Designing a minibinder for a Flavobacterium T9SS-like protein

The target is a T9SS-like galactose binding domain-containing protein from Flavobacterium sp.

Target sequence: MKRNFILLFISLWQLIAFANNDCSNAIALTPGTSCNSTTGTFSGATLTGATPACATESLQDVWYKFIATDVTNGIYLNSVQGLNHGLEIRQGGCNGTVIGCKNDTFAGSAENYFSNNFIVGQEYFIRVFNATAQLTTASFTICASYGRGNLYKYYRNF

Starting binder: ESFEERAMKIFSAFLEESRKVRKELEREEGPLSEEKERFFEDTDKLFEETIRTFSSMSYAEQVQKVMDIFEKLAEPMTRFFL

The two are predicted to dock like this:
């Protein structure tokens, strides 16, 4: 009796990862003047294409997108659970030109892609990938912001 | 199968199964605790509303709705059935 109930509950979680594991269903982010994070997960996801160039191995990816509102934009990816993850940025479509790939090998490290070469009005795709040889159900947060403001002045190296 | 079609199938199946589980527990244990009664009542209402409104949501709203439902159910599902 309750086994089917539990299985259906778990299916809700897998549905989330199914949603944007296909690039055609990429989740739209709206770049703001500050980082307004959304939560994502790799649960139930597969790798949907070639291994990212900055990764040795990957078994899972999920997709986001945004329209550049400024030539200057940043994409900020943070682990919630110490996940080793990365991001790959593509211009123009799911099979568009890769313009960046970021993969810090430390588990739990933030990944940031920042550029002042975005084309205003152009659509960009963000491939968030698990940068390990293992499947994970881990979560992460992601946001997009435009402009840099005085961010450079206030964020110093440690 | 589209995300919407798959989600709607899961919602309908979950609602039906919730009603079955409620009846089986009442048959086996007698009157349910107030907590379990509230859980089944809230679940029934939530899924009925979701089924009625889901197709009118944008894709982003649909994904957020699934996330909200999962987060809302996680604690009581764990406590009562896991």
């Amino acid at each position: 009796m309750k086994r089917n109930f539990i299985l259906l509950f778990i299916s809700l979680w897998q549905l989330i990862a199914f949603a944007n594991n296909d690039c055609s269903n990429a989740i739209a982010l709206t770049p703001g003047t500050s980082c307004n994070s959304t939560t994502g997960t790799f649960s139930g996801a597969t790798l949907t294409g070639a291994t990212p160039a900055c990764a040795t191995e990957s078994l899972q990816d999920v997709w986001y997108k945004f329209i550049a509102t400024d030539v200057t934009n940043g994409i900020y990816l943070n682990s919630v659970q110490g996940l080793n993850h990365g991001l790959e940025i593509r211009q123009g479509g799911c099979n568009g030109t890769v313009i960046g790939c970021k993969n810090d090998t430390f588990a739990g490290s933030a990944e940031n892609y920042f550029s002042n070469n975005f084309i205003v009005g152009q659509e960009y795709f963000i491939r968030v990938f698990n940068a390990t040889a293992q499947l994970t159900t881990a979560s992460f947060t992601i946001c997009a912001s435009y402009g840099r403001g005085n961010l450079y002045k206030y964020y110093r190296n440690f | 199968e589209s995300f919407e079609e798959r989600a709607m199938k899961i919602f309908s199946a979950f609602l039906e199964e919730s009603r079955k589980v409620r009846k089986e527990l009442e048959r086996e244990e007698g009157p349910l605790s107030e907590e379990k009664e509230r859980f089944f009542e809230d679940t029934d209402k939530l899924f009925e509303e979701t089924i009625r409104t889901f197709s009118s949501m944008s894709y982003a709203e649909q994904v957020q709705k699934v996330m909200d439902i999962f987060e809302k159910l996680a604690e009581p599902m764990t406590r009562f059935f896991l």

All structures and binding effects described here are predictions, and nothing was measured.

1. Problem: Binder Glu17 lies against target Asn4, Phe5 and Leu8, Lys20 grazes target Met1, and Phe81 meets target Phe5 and Ile6. What does E17K + K20F + F81Y do?

Solution: It is predicted to be severely damaging, and the starting binder remains the incumbent. No reliable bound structure emerges, so contacts cannot explain the loss.

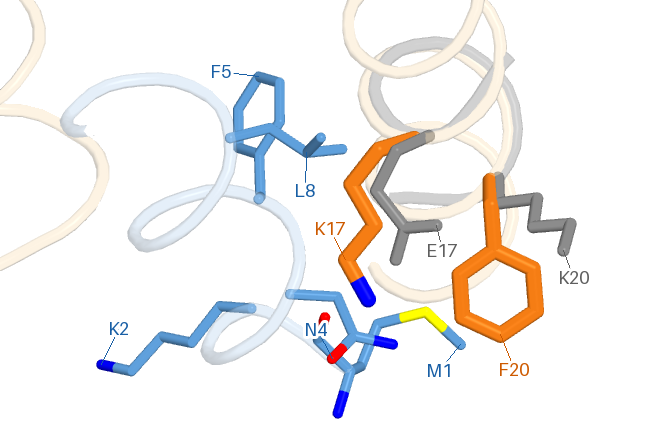
E17K and K20F overlaid on the starting pose near target Met1, Asn4, Phe5 and Leu8, with old side chains gray, new ones orange and target residues blue. Throughout, dashed lines are the polar contacts of just the one model drawn; some don't hold up in repeat predictions, and the text doesn't count them.

2. Problem: Binder Arg6 touches target Leu15 and Phe18, Met67 touches target Ile16 and Thr39, and Phe70 touches target Phe9 and Trp13. How does R6W + M67R + F70W fare?

Solution: This variant is expected to be a stronger binder and becomes the incumbent. Trp6 adds target Gln14, and Trp70 adds target Leu12 and Ile16. Arg67 keeps target Ile16 while hydrogen bonding to Asn20 and the Ser43 backbone. Broader cover of the hydrophobic helix and new polar anchors may both contribute.

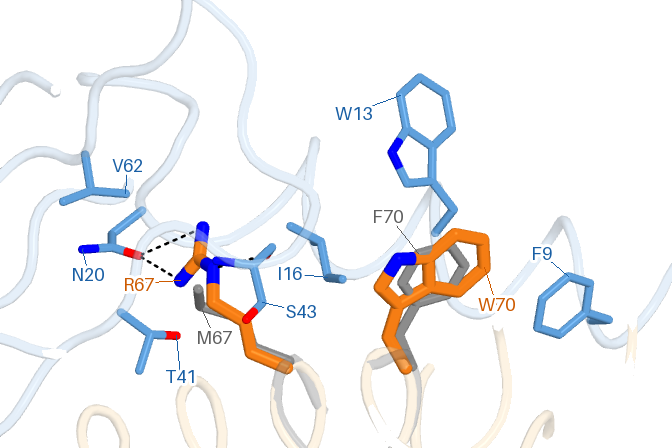
M67R and F70W with target Phe9, Trp13, Ile16, Asn20 and Ser43.

3. Problem: Binder Phe3 rests on target Leu15, Phe18 and Ala19, Phe47 brushes target Leu12, and Leu82 contacts target Ile6 and Phe9. What follows from F3L + F47L + L82I?

Solution: The change is predicted to be neutral, so the incumbent stays. Leu3 and Ile82 keep the same partners, and Leu47 has no lasting contact. Aliphatic side chains appear sufficient here.

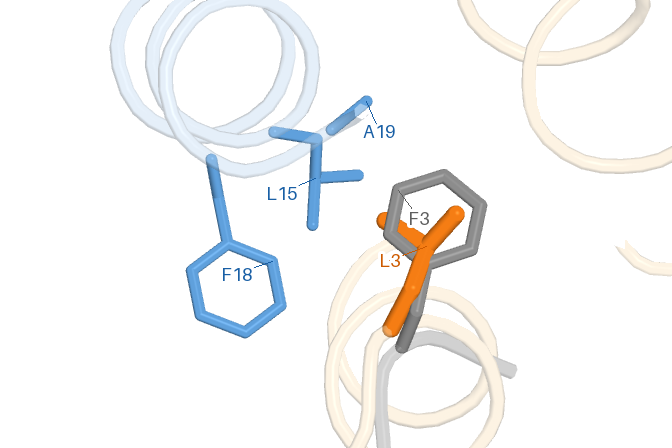
F3L with target Leu15, Phe18 and Ala19.

4. Problem: Binder Glu1 has no stable target contact, and Leu73 sits against target Phe9. What is the effect of E1L + L73F?

Solution: The pair is predicted to be deleterious. Leu1 remains unengaged and Phe73 still meets target Phe9, but binder Trp6 loses all three partners. The bulkier ring may shift how the binder sits.

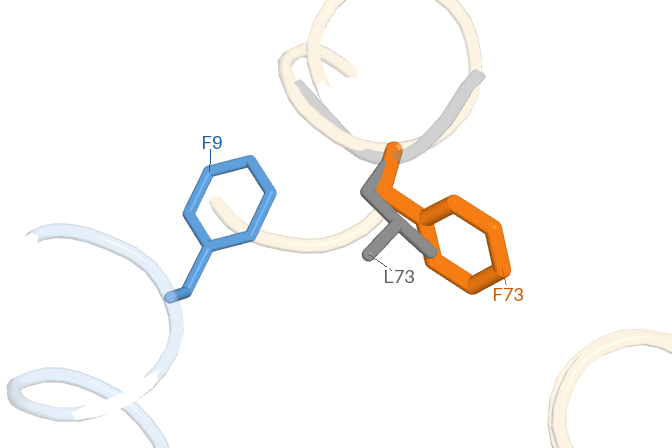
L73F with target Phe9.

5. Problem: Binder Glu17 contacts target Asn4, Phe5 and Leu8. Gln64 touches target Gly40 and hydrogen bonds to Thr41, while Trp70 spans target Phe9, Leu12, Trp13 and Ile16. How does E17P + Q64H + W70Q compare?

Solution: A much weaker binder is expected. Pro17 keeps only target Leu8, His64 bonds to target Thr38 instead, and Gln70 loses target Phe9 despite bonding to the Leu12 backbone. Proline probably disturbs the binder's first helix, and glutamine seems a poor match for so oily a patch.

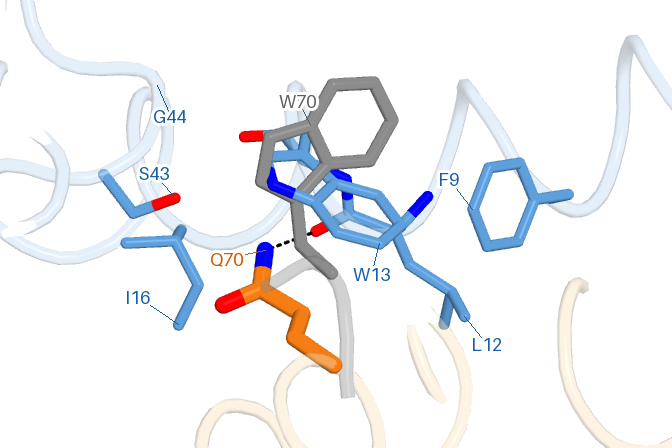
W70Q with target Phe9, Leu12, Trp13 and Ile16.

6. Problem: Binder Ile10 covers target Ser11, Leu12 and Leu15, and Arg67 touches target Ile16 and bonds to Asn20 and Ser43. What happens with I10T + R67E?

Solution: The mutations are predicted to be damaging. Thr10 drops target Ser11, Glu67 retains only target Ile16, and binder Glu71 lets go of target Thr137. Glutamate cannot replace arginine as a hydrogen bond donor, which may account for part of the loss.

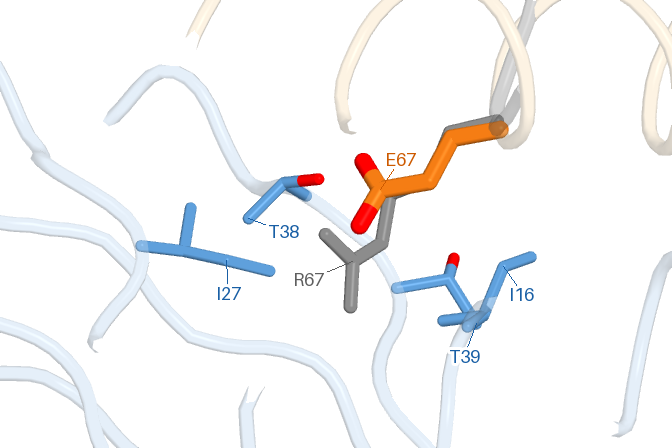
R67E with target Ile16, Ile27, Thr38 and Thr39.

7. Problem: Binder Ala7 faces target Leu15, Phe11 faces target Leu12, and Arg67 links target Ile16, Asn20 and Ser43. What does A7Q + F11L + R67Y bring?

Solution: This set is predicted to be highly deleterious. The complex has no dependable pose, so crowding at position 7 and the loss of arginine's bonds are only possible explanations.

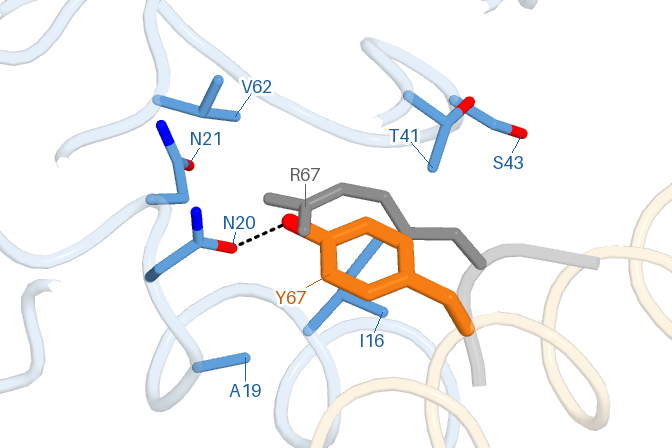
R67Y with target Ile16, Asn20 and Ser43.

8. Problem: Binder Val63 sits on target Ala19 and Ile27, and Gln64 lies along target Gly40 and Thr41, bonding to the latter. How does V63Y + Q64L perform?

Solution: It is expected to be a weaker binder. Tyr63 adds target Ile16, but Leu64 disengages and binder Arg67 loses its bond to target Asn20. Leucine's side chain cannot hydrogen bond, and the tyrosine may displace its neighbors.

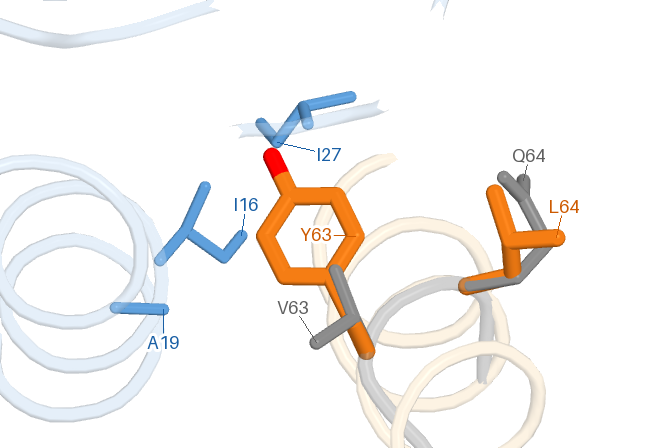
V63Y and Q64L with target Ile16, Ala19 and Ile27.

9. Problem: Binder Ile10 contacts target Ser11, Leu12 and Leu15, while Arg67 reaches target Ile16, Asn20 and Ser43. What results from I10D + R67V?

Solution: The result is predicted to be deleterious. Asp10 bonds to target Ser11 but leaves both leucines, and Val67 touches only target Ile16. One new hydrogen bond apparently cannot repay the lost packing and arginine bonds.

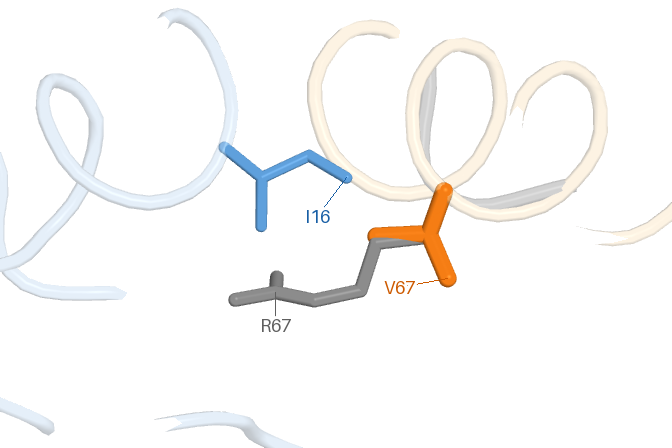
R67V with target Ile16.

10. Problem: Binder Glu17 meets target Asn4, Phe5 and Leu8, and Met77 meets target Phe5 and Phe9. What does E17K + M77S change?

Solution: This variant is expected to be a far weaker binder. Both positions lose target Phe5, and Ser77 only skims target Phe9. A small polar serine probably leaves these rings poorly covered, though the charge reversal at 17 could also matter.

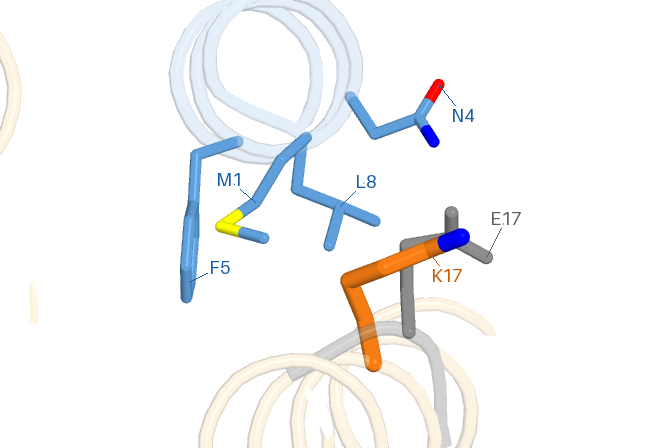
E17K with target Asn4, Phe5 and Leu8.

11. Problem: Binder Gln64 hydrogen bonds to target Thr41, and Glu71 to target Thr137. How does Q64K + E71P turn out?

Solution: It is predicted to be damaging. Lys64 touches target Thr39 and Pro71 touches target Thr137, but neither forms a hydrogen bond. Proline may also strain the binder's third helix.

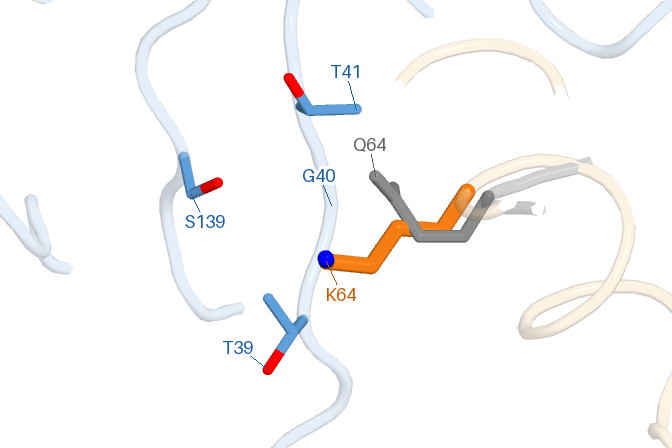
Q64K with target Thr39, Gly40 and Thr41.

12. Problem: Binder Glu16 makes no persistent target contact, and Gln64 engages target Gly40 and Thr41. What comes of E16Q + Q64N?

Solution: The pair is predicted to be advantageous and joins the incumbent. Gln16 stays off the target, while Asn64 bonds to the backbone of target Thr39 instead. The shorter amide may fit this strand better, but the contacts do not clearly explain the gain.

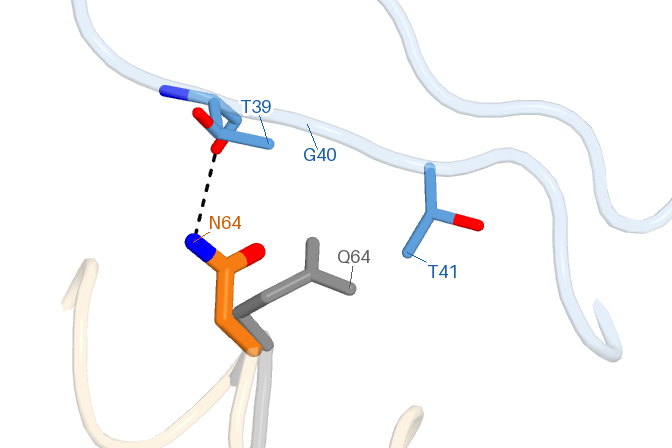
Q64N with target Thr39, Gly40 and Thr41.

13. Problem: Binder Asn64 bonds to the backbone of target Thr39, and Glu71 now bonds to target Ser43 and Thr137. What is the effect of N64H + E71Y?

Solution: The variant is predicted to be strongly deleterious. His64 hardly reaches target Thr39, and Tyr71 bonds to target Thr41 instead of its former partners. The rings seem unable to reproduce the earlier polar network.

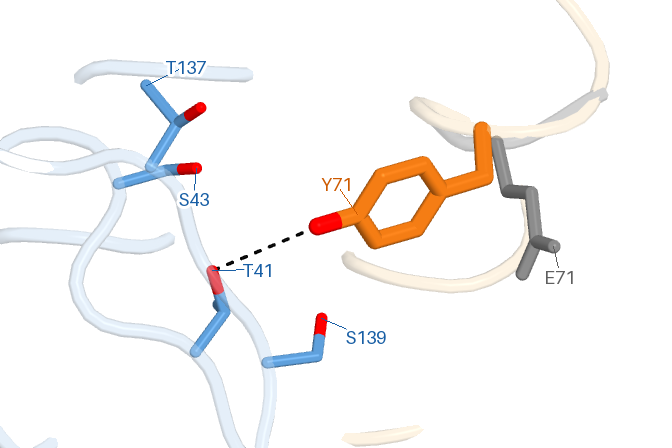
E71Y with target Thr41, Ser43 and Thr137.

14. Problem: Binder Glu24 touches target Met1, while Tyr59 rests on target Asn25 and Ile27 and bonds to the Asn25 backbone. How does E24V + Y59F fare?

Solution: A weaker binder is expected. Both residues keep their packing partners, but Phe59 lacks the hydroxyl and loses the hydrogen bond, a plausible cause.

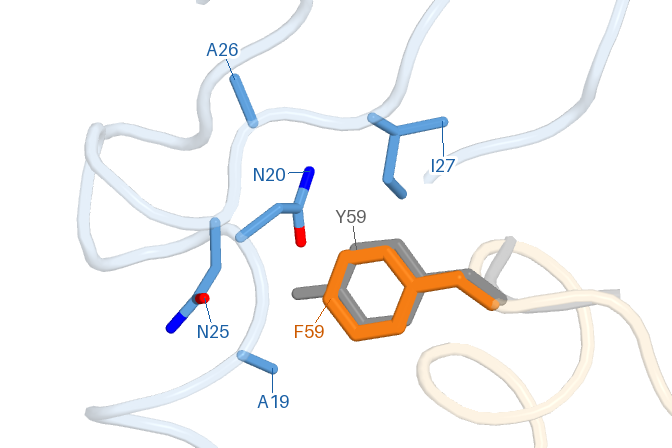
Y59F with target Asn25, Ala26 and Ile27.

15. Problem: Binder Val21 contacts target Phe5, and Met77 contacts target Phe5 and Phe9. What does V21I + M77I do?

Solution: These mutations are predicted to be beneficial and enter the incumbent. Ile21 also reaches target Met1, and Ile77 keeps both rings, although binder Leu82 loses target Phe9. The isoleucines may fit more snugly around the start of the target helix.

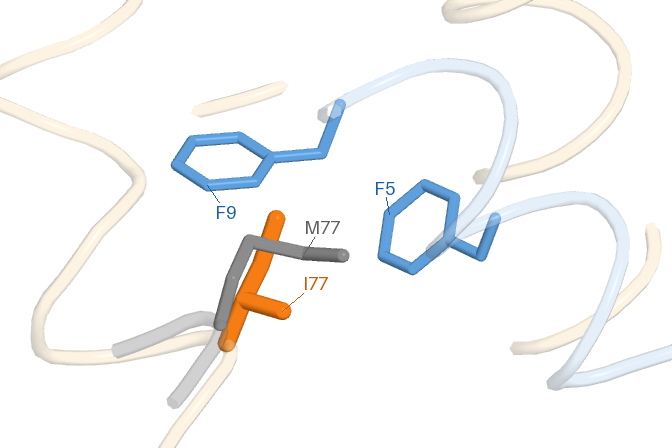
M77I with target Phe5 and Phe9.

16. Problem: Binder Phe3 lies on target Leu15, Phe18 and Ala19, and Ile10 on target Ser11, Leu12 and Leu15. What follows from F3Y + I10L?

Solution: The pair is predicted to be very damaging. Tyr3 loses target Phe18 and Leu10 loses target Leu15. An added hydroxyl and altered branching may spoil a close hydrophobic fit.

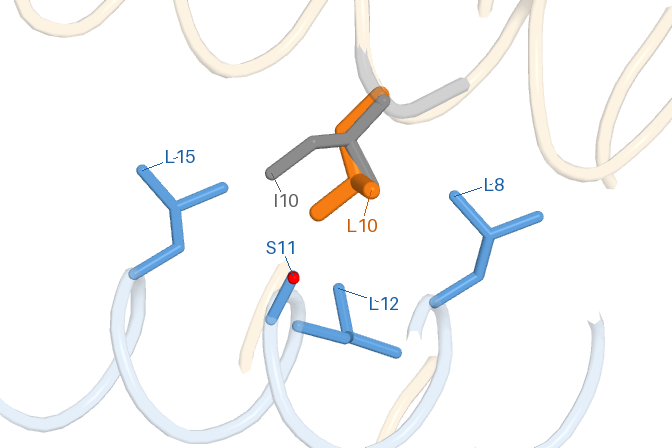
I10L with target Ser11, Leu12 and Leu15.

17. Problem: Binder Phe14 spans target Phe5, Leu8, Phe9 and Leu12, Glu17 touches target Asn4, Phe5 and Leu8, and Phe39 touches target Phe5. How does F14L + E17K + F39H compare?

Solution: It is expected to be a much weaker binder. Leu14 loses target Phe9 and Leu12, Lys17 loses target Phe5, and His39 disengages. Thinner packing around these hydrophobic residues is the likely reason.

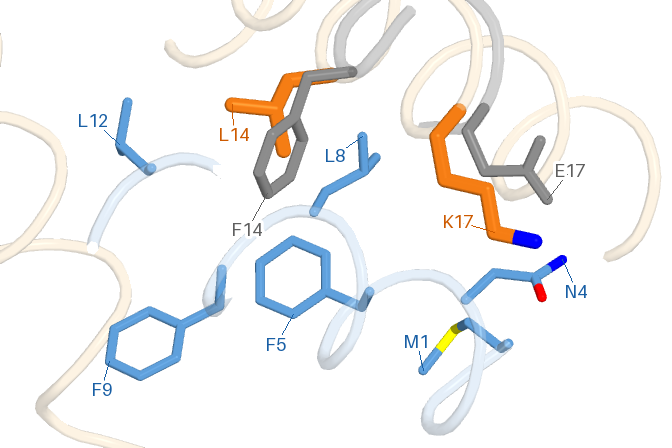
E17K and F14L with target Phe5, Leu8, Phe9 and Leu12.

The best design is variant 15, carrying R6W + E16Q + V21I + Q64N + M67R + F70W + M77I. It has a confidently modelled interface and is expected to be a far stronger binder than the starting design.

Final binder: ESFEEWAMKIFSAFLQESRKIRKELEREEGPLSEEKERFFEDTDKLFEETIRTFSSMSYAEQVNKVRDIWEKLAEPITRFFL

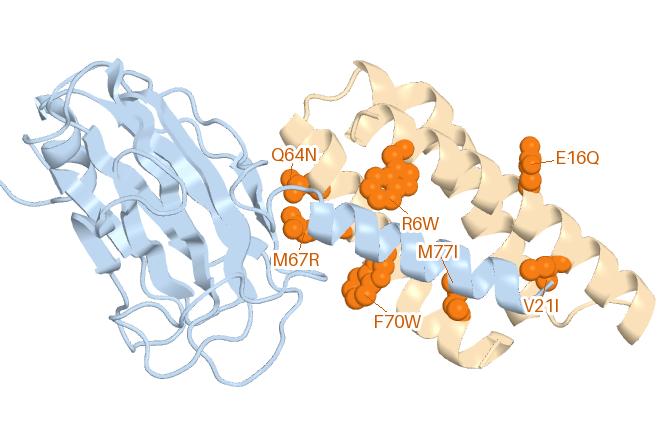
The final complex, with the target pale blue, the binder pale orange and the mutated side chains as orange spheres.

The predictions favor broad hydrophobic cover of the target's N-terminal helix. On the binder, that means Phe14, Ile21, Phe39 and Ile77 around target Phe5, Trp70 across target Phe9 to Ile16, and Trp6, Ile10 and phenylalanine or leucine at 3 near target Leu15. Binder Glu17 also seems worth keeping, since every variant replacing it is predicted to be much weaker.

Beside that helix, the predictions favor specific hydrogen bonds: binder Tyr59 to target Asn25, Asn64 to target Thr39, Arg67 to target Asn20 and Ser43, and Glu71 to target Ser43 and Thr137. They disfavor prolines within the binder's helices, small or polar replacements in the hydrophobic patch, extra bulk at binder positions 7, 63 and 73, and removal of those polar anchors. Because no mutation is tested alone, each single-position preference remains an inference.